# Nanobody substitutions against a VapC45 PIN-like protein

The target is the VapC45 PIN like domain-containing protein from Burkholderiales.

Target sequence: MNFLLDNNLPPQWAPALAEASQGVLAGRIGEVCHLRGRFPKNTDDIVWLRTLGEERDWAILSVDAFRKKNGAERQVIRQYGLSVFVLQSSWSSRKYWDKLSQLVLWWPRIVDQANTVERAAVEVPWRVSTRFKQL

Starting nanobody, numbered sequentially along the chain: QVQLVESGGALVQPGGSLRLSCAASGFTVSDHGVSWYRQAPGKEREWVAAILWYTGGGSYEDSVKGRFTISRDDARNTVYLQMNSLKPEDTAVYYCARRERRGGRYVYYWGQGTQVTVSS

Co-folded model of the target and the binder:
């Protein structure tokens, strides 16, 4: 599974997760990239969602639940069977290092979910657990 | 050689219960996610449930939530699907599967399937 971190996450987290995954998650992860490293700065969410859908085998880690534009973005996600992991709003109040450490704890669970469950659309709670919350 | 063998399919009445088994060989069920799929006559194969390898947690398609429970026995290398409150629309051939990523696409390892019939 390839992973894209959206614009609301630090760009440096993509290569950090990619490097931390070496060997340990071999064969379970392809690319880990950030929206700013892959697409022009003003690319519409529908446009890059469609691009990833056409490429196949992408999962998106986002803070945005894609509820804007009367559900058009969510239709693209469903149409292409994209996997989406949305950080719950409780993450936004946390400090940089607290978020990074928590994301590292969640990361193997996110990778497992994305590879195992078809078309996962889930929320990632702050507290690490065995379960994602269904969107 | 990856192999999956389903068993436990039967004819049951509506509201009944059934437990399916998926015996795995050539891999360890605690190291790879395993899913159940089903295919009704004249319909496409659909995903039903999965057990996650990292946590052992279950994930379910909406129409089976609260009725079906996926679990595994690591010592027997077997995945189970407990099906309760069965409905006629649950009638299908049930397959367990594992998938892995190769060259930008998924390769599936399928069992031969087990028939579940829910009939009044």

All structures and binding outcomes here are computed predictions, not laboratory measurements.

## Step 1: L52I + Y54F

In the binder's CDR2, Leu52 rests against target Asp112, Gln113 and Thr116, and Tyr54 against target Pro108, Arg109 and Asp112. Does L52I + Y54F make the binder less sticky?

Prediction: Yes, far less sticky. No reliable pose emerges, so contacts cannot explain the loss. The starting design remains the incumbent.

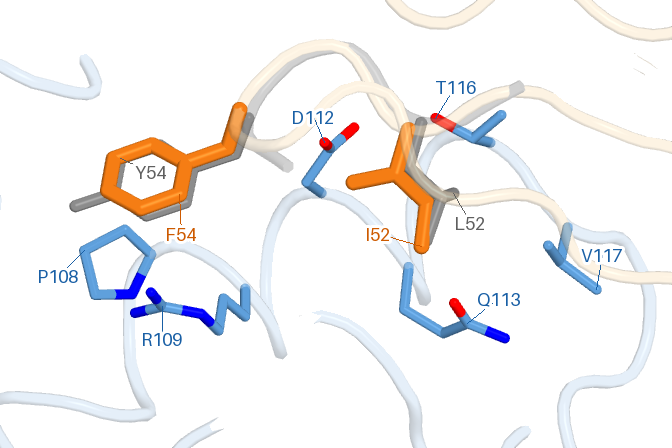
L52I + Y54F near target Pro108, Arg109 and Asp112, with old side chains gray, new ones orange and target residues blue. Only one of the repeated predictions is pictured each time, with dashes for its possible hydrogen bonds; the text follows the consensus of the predictions, so the two can differ.

## Step 2: I51E + Y54L

Binder Ile51 in CDR2 grazes target Thr116, while Tyr54's backbone hydrogen-bonds to target Asp112. True or false: I51E + Y54L weakens binding?

Prediction: True, it weakens. Leu54 keeps only target Arg109, and Glu51 brushes target Gln113 and Val117. The pose shifts and CDR1 loses hydrogen bonds, a plausible cause.

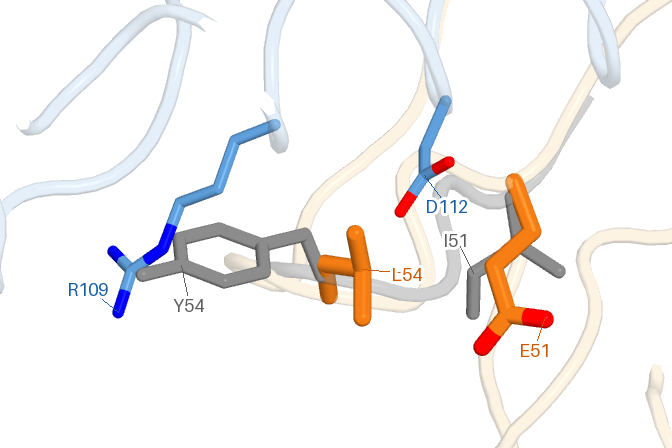
I51E + Y54L near target Arg109 and Asp112, with the old binder overlaid on the new pose.

## Step 3: H32Y + G57S + G104R + Y106S

Binder His32 (CDR1), Gly57 (CDR2) and Gly104 (CDR3) skim target Arg28, Thr130 and Asp57, respectively. Tyr106 (CDR3) contacts target Met1, Asp57 and Asn115. After these substitutions, does binding go down?

Prediction: No, it goes up, and this becomes the incumbent. Tyr32 lies against target Arg28, Ser57 grazes target Arg131, and Ser106 hydrogen-bonds to target Asp57. Arg104 forms salt bridges with target Glu31 and Glu55, though near the target's positive Arg38. No single substitution can take the credit.

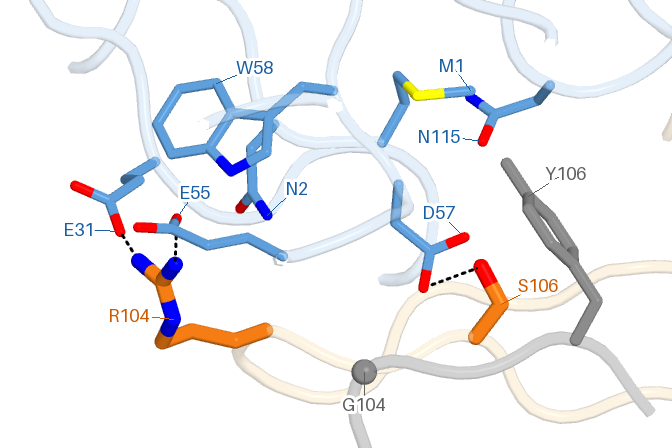
G104R + Y106S near target Glu31, Glu55 and Asp57.

## Step 4: G33T + R101P

Binder Gly33 in CDR1 skims target Asp112 and Thr116. Arg101 in CDR3 contacts target Met1, Asn2, Gly27, Arg28, Ile29 and Asp57. Does G33T + R101P give a better or worse binder?

Prediction: A far worse binder. Without a dependable pose, the cause stays open.

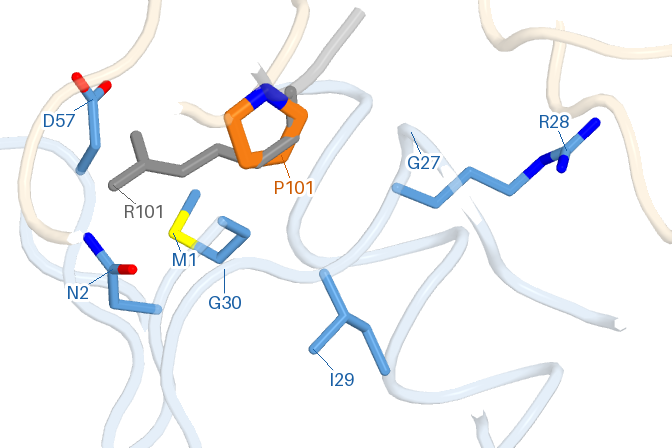
R101P near target Met1, Gly27 and Asp57.

## Step 5: R101F

Binder Arg101's contacts include a salt bridge with target Asp57. Does R101F make the binder less sticky?

Prediction: No, stickier, and it becomes the incumbent. Phe101 keeps the backbone hydrogen bond to target Gly27 and nestles among target Met1, Asn2, Arg28, Ile29, Gly30 and Asp57. Broader packing apparently outweighs the lost charge pair.

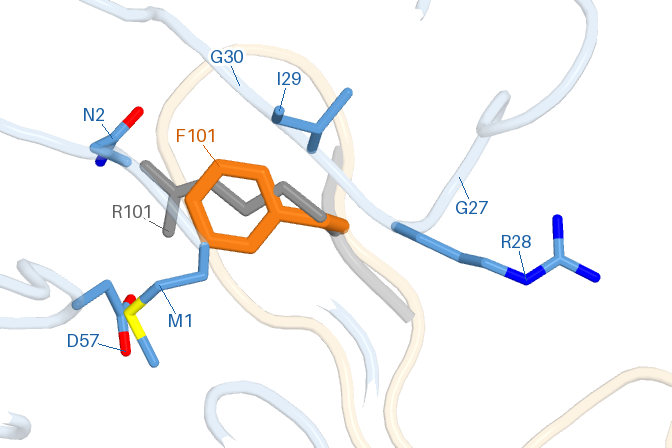
R101F among target Met1, Asn2, Ile29 and Asp57.

## Step 6: F101P + R104N

Binder Phe101 fills that patch, and Arg104 pairs with target Glu31. True or false: F101P + R104N weakens binding?

Prediction: True, it weakens. Pro101 touches only target Arg28 and Asn115, and Asn104 makes glancing contacts. Reduced CDR3 packing may be costly in this background.

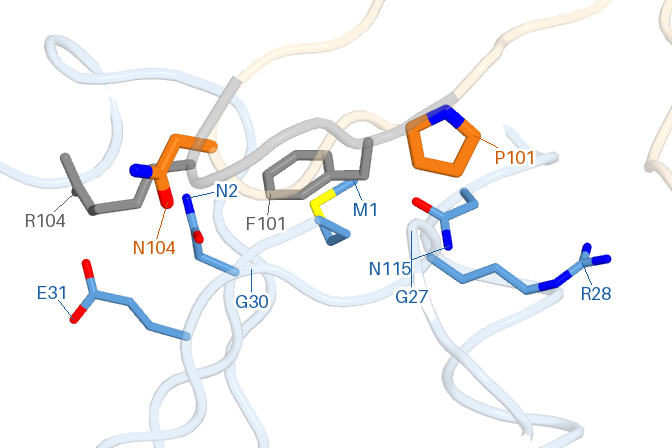
F101P + R104N near target Arg28, Glu31 and Asn115.

## Step 7: G103H

Binder Gly103 in CDR3 lightly brushes target Asn2 and Gly30. After G103H, does binding go down?

Prediction: No, it stays about level, and the incumbent stands. His103 finds no lasting contact, so its ring probably adds little.

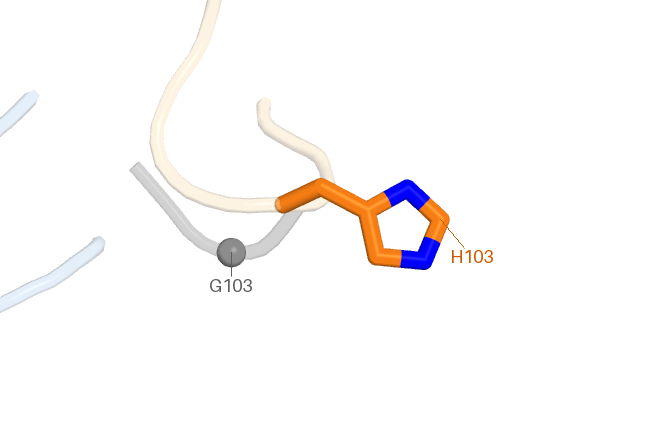
G103H, with no target residue close enough to draw.

## Step 8: R104N

Binder Arg104 pairs with target Glu31, and its backbone hydrogen-bonds to target Asn2. Is R104N alone better or worse?

Prediction: Neither; binding stays comparable, and Arg104 is retained. Asn104 keeps just the backbone bond. The salt bridge thus seems dispensable, pointing to proline, alone or in combination, in step 6.

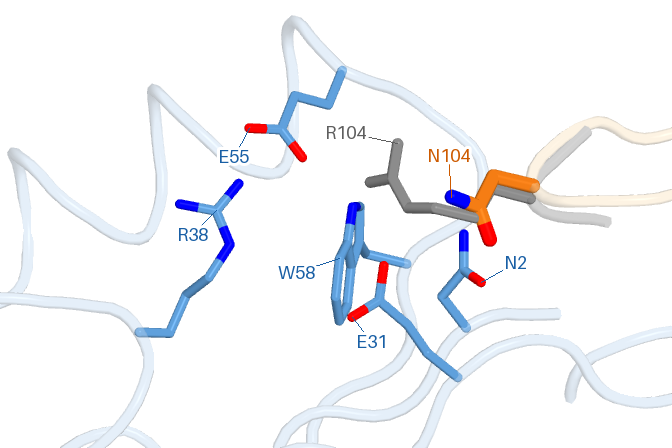
R104N near target Asn2 and Glu31.

## Step 9: D31W + T55D + G58Q + R99N

Binder Asp31 (CDR1) bonds through its backbone to target Arg28. In CDR2, Thr55 touches target Arg109 and Gly58 has no stable partner. Arg99 (CDR3) pairs with target Asp57. Do these substitutions make the binder less sticky?

Prediction: Yes, less sticky. Trp31 keeps the backbone bond, Asp55 pairs with target Arg109, and Gln58 stays unengaged. Asn99 bonds to target Asn115's backbone but loses the salt bridge, one possible cause among several.

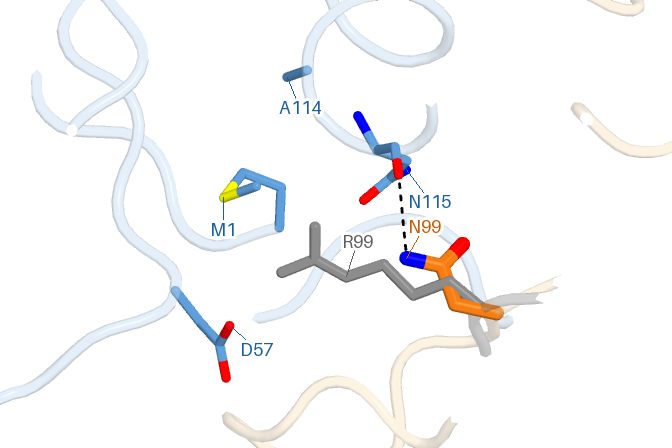
R99N near target Asp57 and Asn115.

## Step 10: Y32E + R104L

Binder Tyr32 leans on target Arg28, and Arg104 pairs with target Glu31. True or false: Y32E + R104L weakens binding?

Prediction: True, it weakens. Glu32 gains a salt bridge with target Arg28, and Leu104 rests on target Gly30 and Glu31. These contacts do not readily explain the decline.

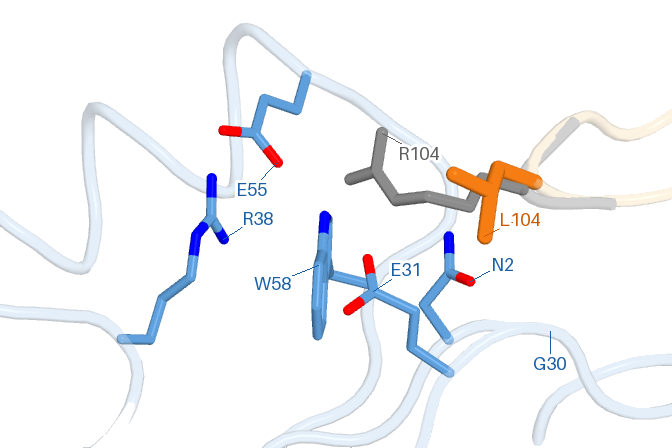
R104L near target Gly30 and Glu31.

## Step 11: Y32K + S106F

Binder Tyr32 sits against target Arg28, and Ser106 hydrogen-bonds to target Asp57. After Y32K + S106F, does binding go down?

Prediction: No, it goes up, giving a new incumbent. Phe106 covers target Met1, Asp57 and Asn115, while binder Arg99 switches its salt bridge to target Glu118. The added packing may outweigh repulsion between Lys32 and target Arg28, though neither substitution is tested alone.

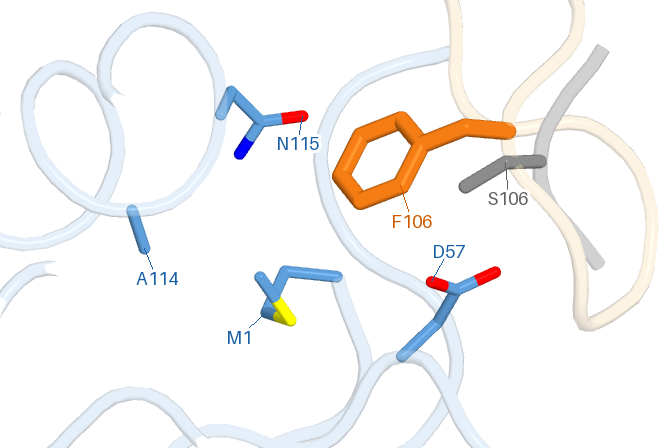
S106F near target Met1, Asp57 and Asn115.

## Step 12: F101P

Binder Phe101 still fills the patch around target Met1 and Ile29. Does F101P give a better or worse binder?

Prediction: Neither; it stays comparable, and Phe101 is retained. Pro101 again touches only target Arg28 and Asn115. Unlike in step 6, binder Phe106 is present and may compensate, as may new hydrogen bonds elsewhere.

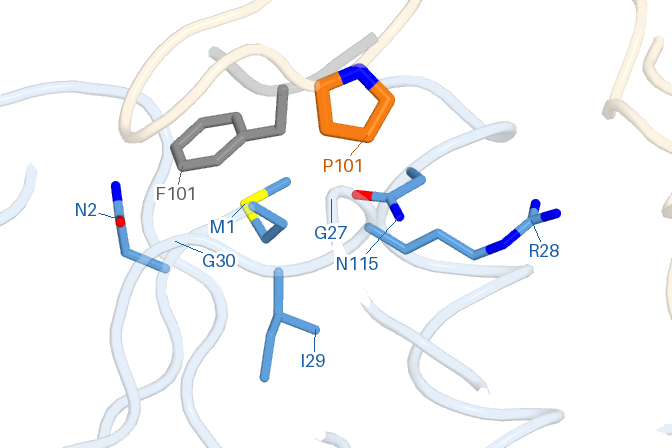
F101P near target Arg28 and Asn115.

## Step 13: F106K

Binder Phe106 lies across target Met1, Asp57 and Asn115. Does F106K make the binder less sticky?

Prediction: Yes, far less sticky. Lys106 forms a salt bridge with target Asp57 but leaves the other two residues, and binder Phe101 loses some packing. The ring at 106 probably helps seat the whole loop.

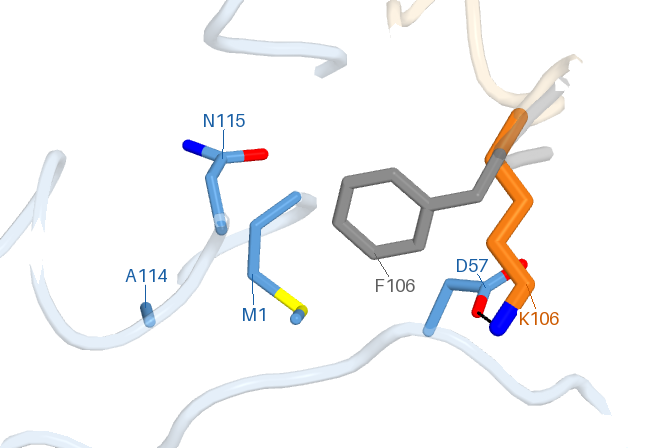
F106K near target Met1, Asp57 and Asn115.

## Step 14: W53Y + F106L

Binder Trp53 in CDR2 contacts target Leu25, Arg28 and Asp112, while Phe106 spans target Met1, Asp57 and Asn115. True or false: W53Y + F106L weakens binding?

Prediction: True, it weakens. Tyr53 loses target Leu25 and the side-chain hydrogen bond to target Asp112. Leu106 reaches only target Asp57. Either smaller side chain could be responsible.

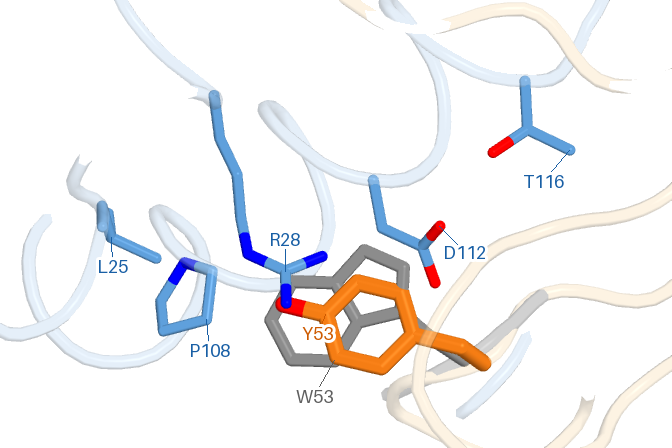
W53Y near target Leu25, Arg28 and Asp112.

## Step 15: L52I + Y54W + R99K + F106L

Binder Leu52 and Tyr54 line the target helix around Asp112. Arg99 bonds to target Ala114, Asn115 and Glu118, and Phe106 covers target Met1. After these substitutions, does binding go down?

Prediction: Yes, sharply. No trustworthy pose remains to show why, although each change is chemically fairly conservative.

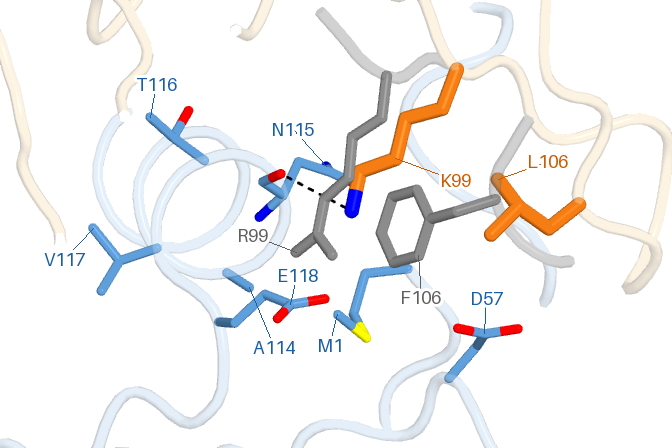
R99K + F106L near target Met1, Asn115 and Glu118.

## Step 16: S35T + Y54G + F101K + F106L

Binder Ser35 in CDR1 bonds to target Thr116's backbone. Tyr54 rests on target Pro108, and both Phe101 and Phe106 touch target Met1. Do these substitutions give a better or worse binder?

Prediction: A far worse binder, with no reliable pose. Removing several aromatic rings plausibly costs packing, but the effects cannot be separated.

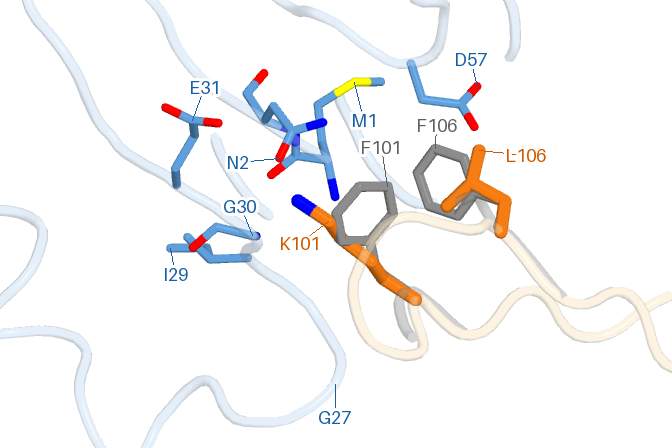
F101K + F106L near target Met1 and Asp57, with the variant overlaid on the earlier pose.

## What this target wants from a binder

The best design carries G57S and G104R from step 3, R101F from step 5, and Y32K + S106F from step 11. It is predicted to bind far better than the start, with a confidently modelled interface.

Final sequence: QVQLVESGGALVQPGGSLRLSCAASGFTVSDKGVSWYRQAPGKEREWVAAILWYTGSGSYEDSVKGRFTISRDDARNTVYLQMNSLKPEDTAVYYCARREFRGRRFVYYWGQGTQVTVSS

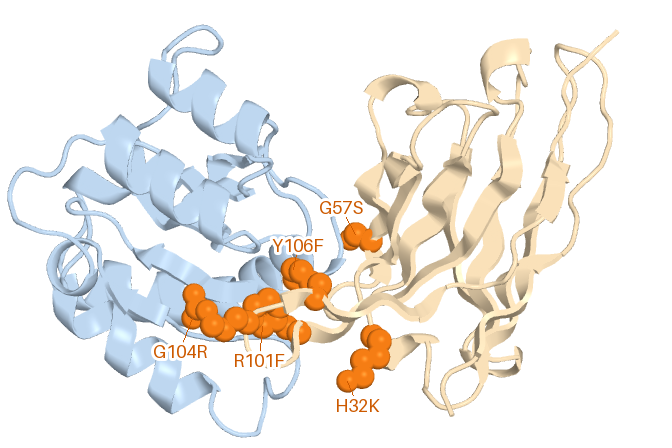
The final complex, with the target pale blue, the binder pale orange and side chains differing from the start as orange spheres.

In CDR3, the predictions favor aromatic packing around target Met1 and Asp57. Phenylalanine beats arginine at binder position 101 and lysine at 106, although both charged residues pair with target Asp57. Proline at 101 is tolerated only in the background containing Lys32 and Phe106. Binder positions 103 and 104 look more permissive, accepting histidine and asparagine, respectively.

Along the target helix around Asp112, the predictions favor keeping the binder's bulky Leu52, Trp53 and Tyr54. Nearby, binder Ser35 and Arg99 supply hydrogen bonds to the target backbone. These positions change only in combinations, so their individual importance is inferred. Binder Tyr37 and Tyr108, never varied, join Arg99 in holding target Glu118.

The predictions disfavor giving up CDR3 packing for a salt bridge, or changing several close-fitting residues together, even conservatively.